Student: A lysine on a helix of TonB, a bacterial energy transducer, faces a pair of aspartates on this nanobody. What surrounds it?

The target is: PGPRTPAPPAPATAPAPLTPPSANAGYLHNPAPEYPALAMRRGWEGTVLLRVHVLASGSPSEIQVQKSSGREALDQAAVKAVKRWSFVPAKRGDKAEDGWVSVPIDFKLN

The starting nanobody, numbered sequentially along its chain, is: QVQLQESGGGLVQAGGSLRLSCAASGSSISGLDAGWYRQAPGKQREFVAISDIGIKVYAGSVKGRFTISRDNAKNTVYLQMNSLEPEDTAVYYCNVERGDIDYWGQGTQVTVSA

Predicted complex (target, then binder):
């Protein structure tokens, strides 16, 4: 028998799908925003929709208030909390990348 | 102990640009949250932008048009405002937060004509 033939190179694979960033993994300790005292007294509720640029490291680098709750106190409470959050970064296959994610923050009184 | 002086406001036509500056004195603002708010007549003051270490935050109404930056050597915070619209007309205030204390400038008027 002759010398062993090298294995052929693996075929080019299709690009791995992109997974967006997430704040939802259970090992992340992302505390909810503090409900502002003025908003609590006035009965203000609402949803702030934030658009967050997440680095491959999982840290946020930019936050945009994509949709205001209509109350600046609620919007700023959401921003103050989320700027200190950690994220699972975007991934292409197993490789972390920068990416954007929308983060809704609900303020509801019980 | 932090004193803030805004400059760079004025009258500009829609589509134009302005750069606001906020010079701080009394203490370094390096490492502090610094930002910009604005108040139009008859409206409540609204958040525009904040610069913190490693992060910038923008109101949705200004995303992609306004950029906050700092020059720590000059102890100064900037707001570059592009693609200005008449709805951007307001008094713009610089803010610096040190601990639990907010410091504010006196404001600079920006007027955007149609």
């Amino acid at each position: 028998p002759g010398p062993r033939t090298p294995a052929p190179p693996a075929p080019a694979t299709a690009p791995a799908p992109l997974t967006p960033p997430s704040a939802n993994a259970g090992y992340l300790h992302n505390p909810a925003p503090e409900y502002p005292a003025l908003a609590m007294r006035r009965g203000w509720e609402g949803t702030v929709l934030l658009r967050v640029h997440v680095l491959a490291s999982g840290s946020p680098s930019e936050i945009q208030v994509q949709k205001s709750s209509g109350r600046e106190a609620l919007d700023q409470a959401a921003v103050k909390a989320v700027k200190r959050w950690s994220f699972v970064p975007a991934k292409r296959g197993d490789k972390a990348e920068d990416g954007w994610v929308s983060v809704p923050i609900d303020f509801k009184l019980n | 102990q932090v004193q803030l002086q805004e400059s760079g406001g004025g009258l500009v036509q829609a589509g134009g640009s302005l750069r606001l500056s906020c010079a701080a004195s009394g203490s370094s603002i390096s490492g502090l949250d610094a930002g910009w708010y604005r108040q139009a007549p008859g409206k409540q003051r609204e958040f525009v932008a904040i610069s913190d270490i490693g992060i910038k935050v923008y109101a949705g109404s200004v995303k992609g048009r306004f950029t906050i930056s700092r020059d720590n050597a000059k102890n100064t915070v900037y707001l570059q405002m592009n693609s200005l619209e008449p709805e951007d007309t307001a008094v713009y205030y610089c803010n610096v937060e040190r601990g639990d204390i907010d410091y504010w400038g006196q404001g600079t008027q920006v007027t955007v004509s149609a």

Tutor: That is the target's Lys83, which forms salt bridges with binder Asp33 in CDR1 and Asp52 in CDR2. Nearby, binder Lys56, Tyr58 and Gly60 make backbone hydrogen bonds along the target strand from Ser61 to Val65. All structures and outcomes here are computational estimates, with nothing measured.

Student: What comes of a round with glutamate in place of binder Asp33, serine in place of Gly54 and arginine in place of Tyr58?

Tutor: It is far inferior to the start by the score, with no reliable pose. Previously, Asp33 pairs with Lys83, Gly54 grazes target Pro60 and Ser61, and Tyr58 lies against target Glu62. Three simultaneous replacements leave the cause open.

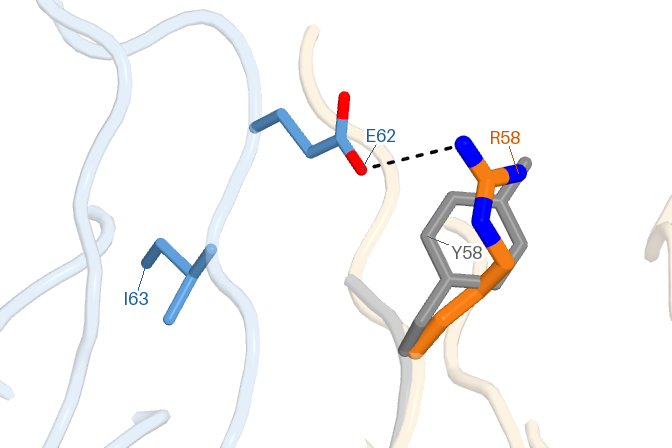
Arginine in place of Tyr58 near target Glu62 and Ile63, with the old side chain gray, the new one orange and target residues blue. Here and below, any dashes link polar atoms that lie close in one sampled model; a bond that most other predictions lack is treated as absent in the text.

Student: And serine in place of Tyr58 alone?

Tutor: Again far inferior, and the model cannot place the binder confidently. Tyr58 makes backbone hydrogen bonds to target Ile63 and Val65. Serine could make those too, so the likely loss is the ring resting on Glu62.

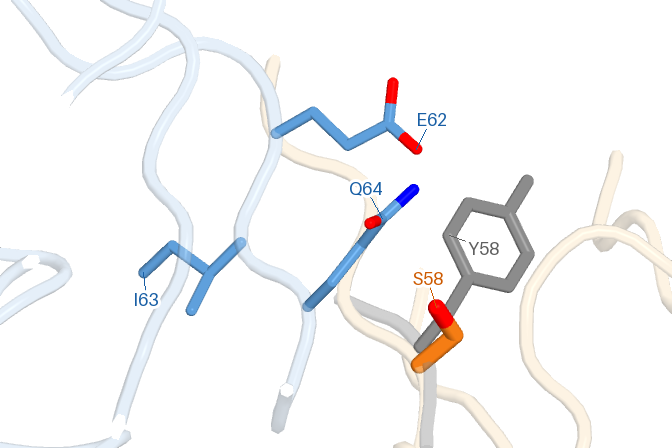
Serine in place of Tyr58, beside target Glu62, Ile63 and Gln64.

Student: What about serine in place of Ile55, in CDR2?

Tutor: By the score it falls far below the start. Ile55 nestles against target Pro60, Ser61, Ile63 and Lys83, while the variant has no dependable pose. A small polar side chain probably cannot fill that largely nonpolar niche.

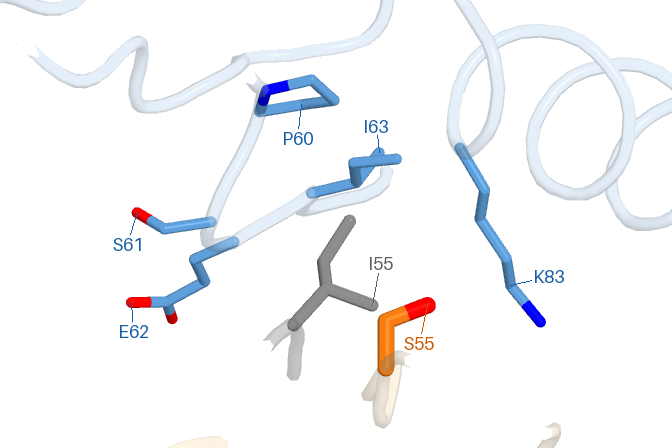
Serine in place of Ile55, with target Pro60 through Ile63 and Lys83.

Student: Next door, valine in place of Gly54?

Tutor: That is inferior by the score. Both residues only brush target Pro60 and Ser61, so the contacts offer no explanation. The loop may prefer glycine's backbone freedom.

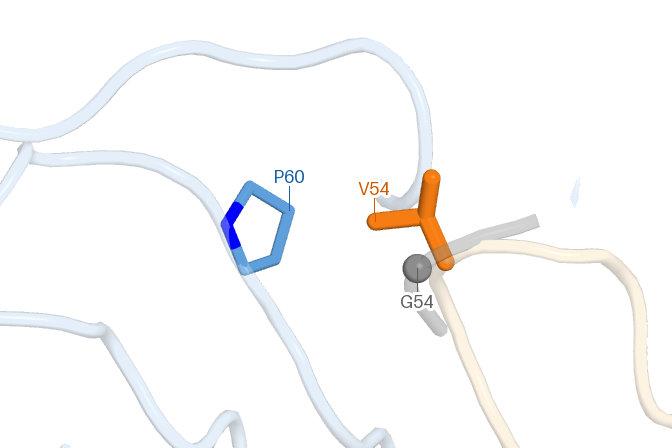
Valine in place of Gly54, near target Pro60.

Student: How does valine in place of Ile50 fare?

Tutor: It is inferior to the start. This CDR2 isoleucine lightly touches Gln76 on the target helix, whereas the shorter valine keeps no stable contact. Losing a carbon may leave the packing looser.

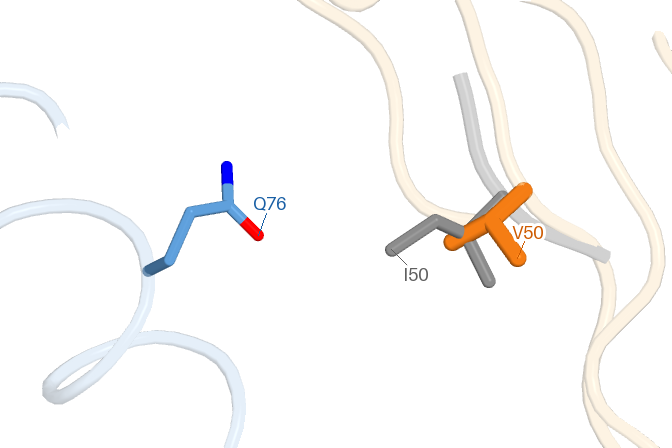
Valine in place of Ile50, near target Gln76.

Student: And leucine in place of Ile50?

Tutor: Leucine is superior by the score and becomes the running best. The faint contact shifts from Gln76 to Lys83. That explains little, though leucine keeps isoleucine's bulk and may arrange it more comfortably.

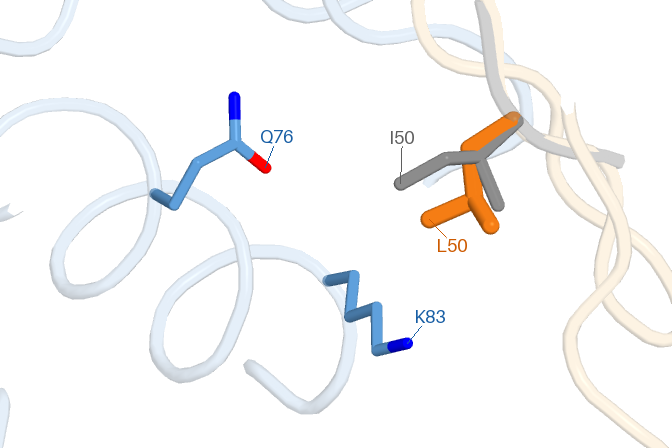
Leucine in place of Ile50, with target Gln76 and Lys83.

Student: With Leu50 kept, what does glutamine in place of Tyr58 do?

Tutor: It is far inferior to the running best, and no trustworthy pose emerges. Glutamine could offer Glu62 a hydrogen bond, but apparently that cannot substitute for a broad, flat ring.

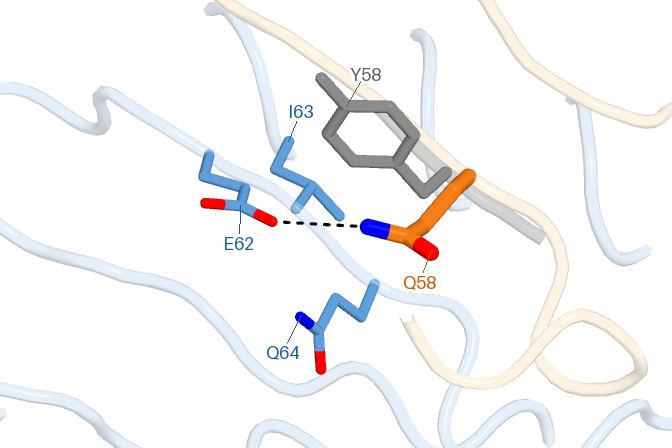
Glutamine in place of Tyr58, beside target Glu62, Ile63 and Gln64.

Student: Suppose we have asparagine in place of Asp33, valine in place of Ile55 and leucine in place of Asp100?

Tutor: The combination is far inferior by the score, and its placement is uncertain. It removes a charge facing Lys83, trims the side chain against Pro60 and Ile63, and makes a CDR3 residue with no lasting target contact hydrophobic. None can be blamed individually.

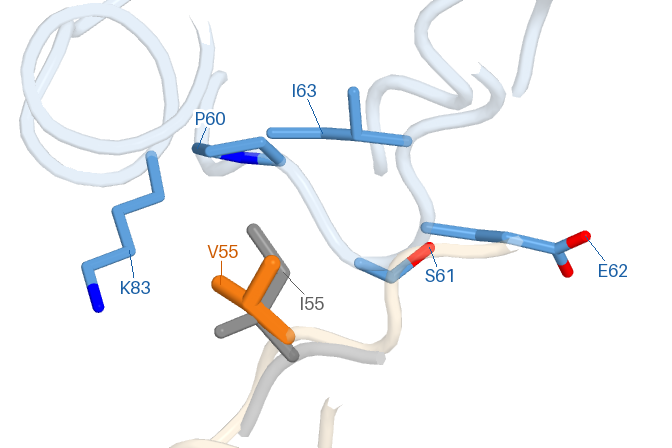
Valine in place of Ile55, with target Pro60 through Ile63 and Lys83.

Student: What about just glutamate in place of Asp33?

Tutor: It is superior by the score, so Glu33 joins Leu50 in the running best. The salt bridge to Lys83 persists, perhaps with better geometry from the longer side chain. This replacement also appears in the first round, a reminder that a group's result says little about each member.

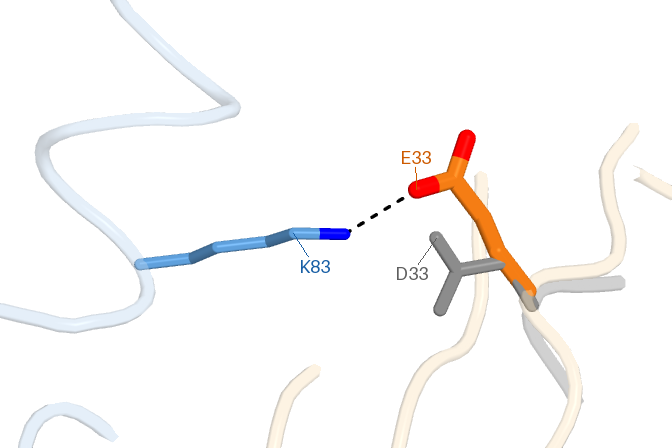
Glutamate in place of Asp33, facing target Lys83.

Student: And methionine in place of Ile55?

Tutor: The score marks it far inferior. Methionine keeps all of isoleucine's neighbours and reaches Glu62 as well, so touching more is not necessarily helpful. A long, flexible chain may fit less snugly than a compact, branched one.

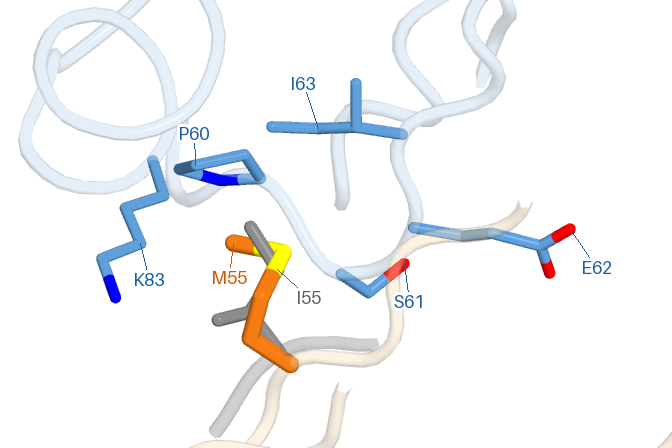
Methionine in place of Ile55, with target Pro60 through Ile63 and Lys83.

Student: How about alanine in place of Glu33, methionine in place of Lys56 and asparagine in place of Tyr58?

Tutor: Together they are far inferior to the running best. Ala33 merely grazes Lys83, losing the salt bridge. Met56 retains the backbone bonds to Ser61 and Ile63, and Asn58 keeps its own while trading packing on Glu62 for a hydrogen bond. Preserving the strand pairing is evidently not enough, though the replacements cannot be separated.

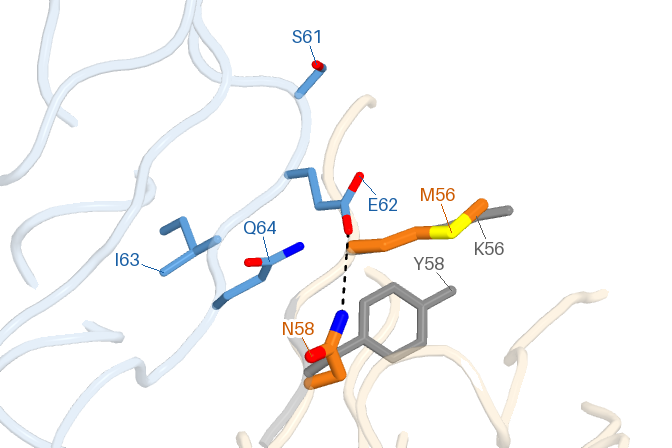
Asparagine in place of Tyr58 and methionine in place of Lys56, along target Ser61 through Gln64.

Student: What happens with leucine in place of Tyr58?

Tutor: It too is far inferior by the score. The backbone bonds to Ile63 and Val65 survive, but the packing on Glu62 disappears. This is the clearest hint that the ring itself matters and that hydrophobicity alone cannot replace it.

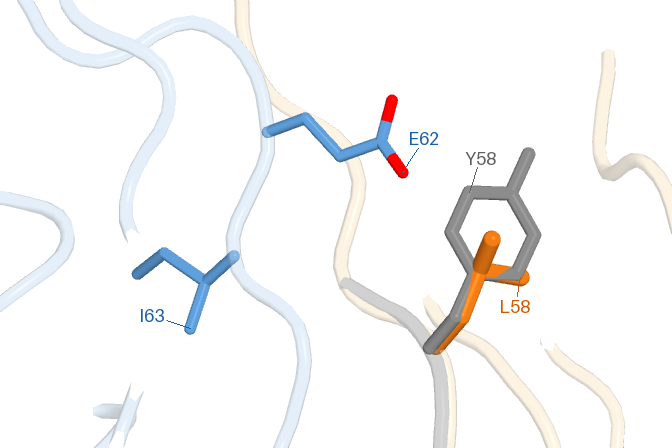
Leucine in place of Tyr58, beside target Glu62 and Ile63.

Student: And leucine in place of Lys56?

Tutor: Leucine is inferior by the score. The backbone bonds to Ser61 and Ile63 are unchanged, so the contacts do not account for it. Lysine may simply suit an exposed position near the acidic Glu62.

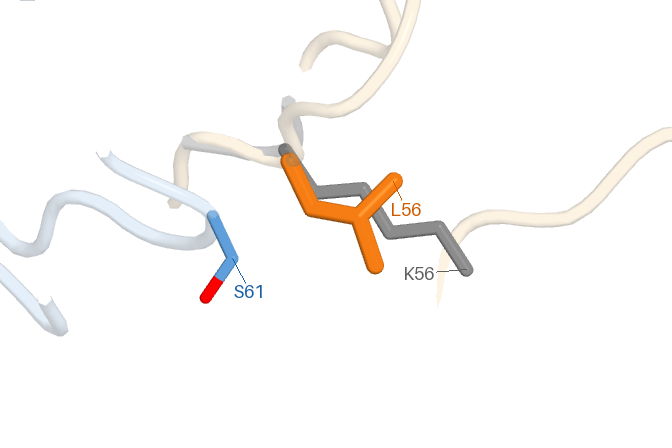
Leucine in place of Lys56, near target Ser61.

Student: Then asparagine in place of Ile55, aspartate in place of Lys56 and glutamate in place of Tyr58?

Tutor: That set is far inferior, with no credible pose. It gives up the nonpolar packing at 55 and the ring at 58, and brings two negative charges toward target Glu62. Any of these could contribute.

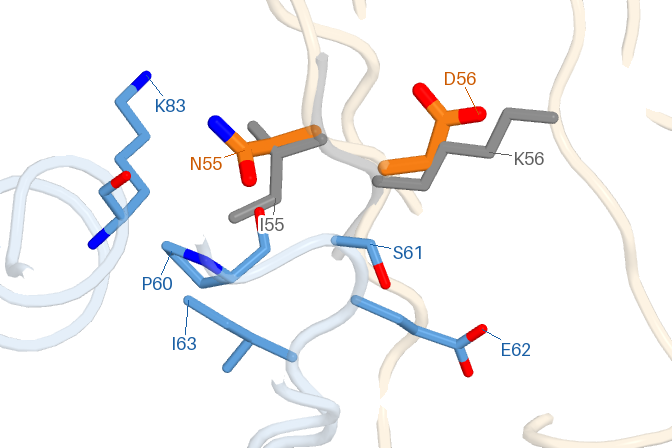
Asparagine in place of Ile55 and aspartate in place of Lys56, laid onto the earlier design's pose beside target Pro60 through Ile63 and Lys83.

Student: What of threonine in place of Glu33, valine in place of Ile55 and asparagine in place of Asp102?

Tutor: By the score this is superior, and all three enter the running best. Thr33 hydrogen-bonds to Lys83 instead of forming a salt bridge. Val55 still sits against Pro60, Ser61 and Ile63 but leaves Lys83. Position 102, in CDR3, has no persistent target contact either way. No single replacement earns the credit, but position 33 evidently need not be charged.

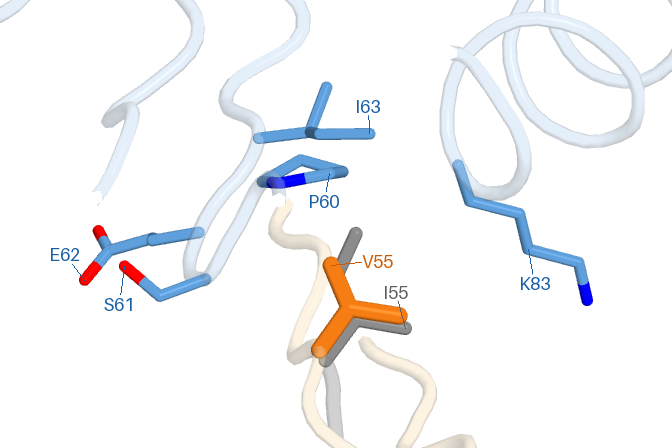
Valine in place of Ile55, with target Pro60 through Ile63 and Lys83.

Student: From there, leucine in place of Gly54, alanine in place of Val55 and serine in place of Ala59?

Tutor: The variant is far inferior to the running best and cannot be placed with confidence. It adds bulk where glycine skims Pro60 and Ser61, shrinks the side chain against Ile63, and adds a hydroxyl where Ala59 brushes target Val65. Earlier rounds make the first two plausible causes, without isolating either.

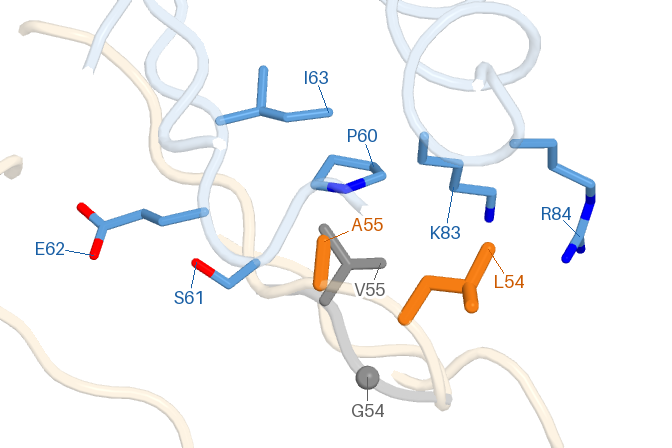
Alanine in place of Val55 and leucine in place of Gly54, laid onto the earlier design's pose near target Pro60 through Ile63, Lys83 and Arg84.

Student: And threonine in place of Asp52?

Tutor: Far inferior by the score, again without a reliable pose. In the running best, Asp52 forms salt bridges with both Lys83 and Arg84 of the target. Neutral threonine cannot, and with Thr33 also neutral, Lys83 presumably lacks any charged partner.

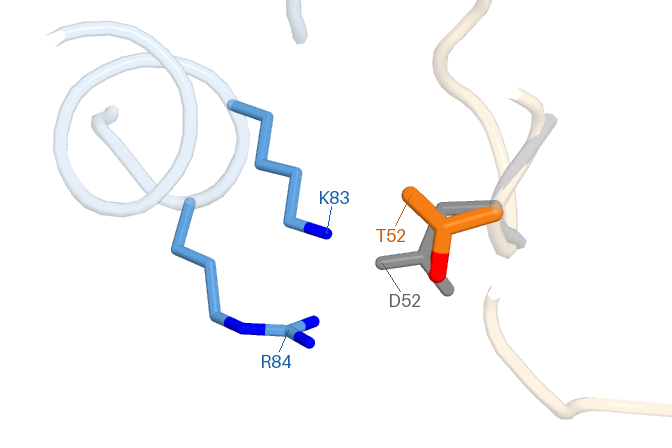
Threonine in place of Asp52, laid onto the earlier design's pose by target Lys83 and Arg84.

Student: What about leucine in place of Val55?

Tutor: The score rates it far inferior. Leucine keeps valine's contacts and adds Glu62 and Lys83, but the Thr33 hydrogen bond to Lys83 and the Asp52 salt bridge to Arg84 both vanish. Its shape may nudge the loop out of position. Unlike valine and isoleucine, it does not branch right next to the backbone.

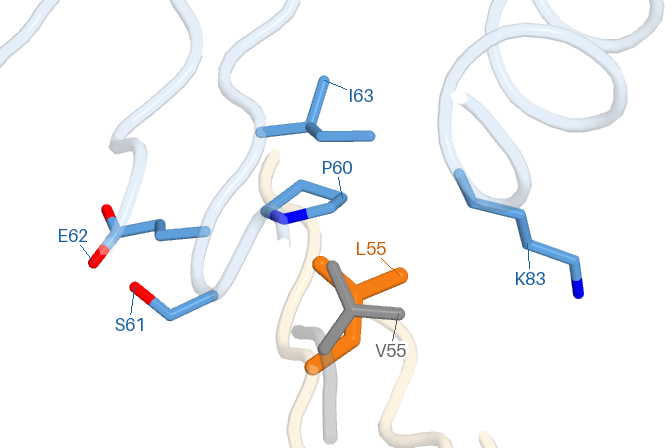
Leucine in place of Val55, with target Pro60 through Ile63 and Lys83.

Student: Which design is best overall?

Tutor: The one carrying Thr33, Leu50, Val55 and Asn102. It is far superior to the start by the score, and its interface is confidently predicted.

Its sequence is: QVQLQESGGGLVQAGGSLRLSCAASGSSISGLTAGWYRQAPGKQREFVALSDIGVKVYAGSVKGRFTISRDNAKNTVYLQMNSLEPEDTAVYYCNVERGDINYWGQGTQVTVSA

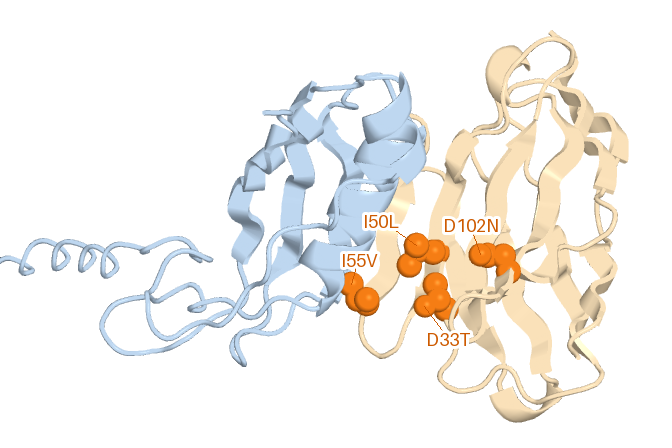
The whole final complex, with the target pale blue, the binder pale orange and side chains that differ from the start as orange spheres.

Student: So what does this target want from a binder?

Tutor: The predictions favor backbone pairing with target Ser61, Ile63 and Val65 through binder positions 56, 58 and 60, supported by well-fitted side chains. That means tyrosine at 58 to cover Glu62, and valine or isoleucine at 55 against Pro60 and Ile63. Glycine at 54, lysine at 56 and leucine at 50 are preferred to the alternatives tried.

On the helix, they favor aspartate at 52 for Lys83 and Arg84, with a further partner for Lys83 at 33, such as threonine or glutamate. Binder Phe47 against Gln76, Val57 against Ile63 and Val79, Lys63 against Gln64, and a salt bridge from Glu97 to Lys80 also feature in the final model, though none is varied here.

The changes to avoid, by these predictions, are losing the ring at 58, removing the charge at 52, adding bulk at 54, and giving 55 a small polar side chain, leucine or methionine.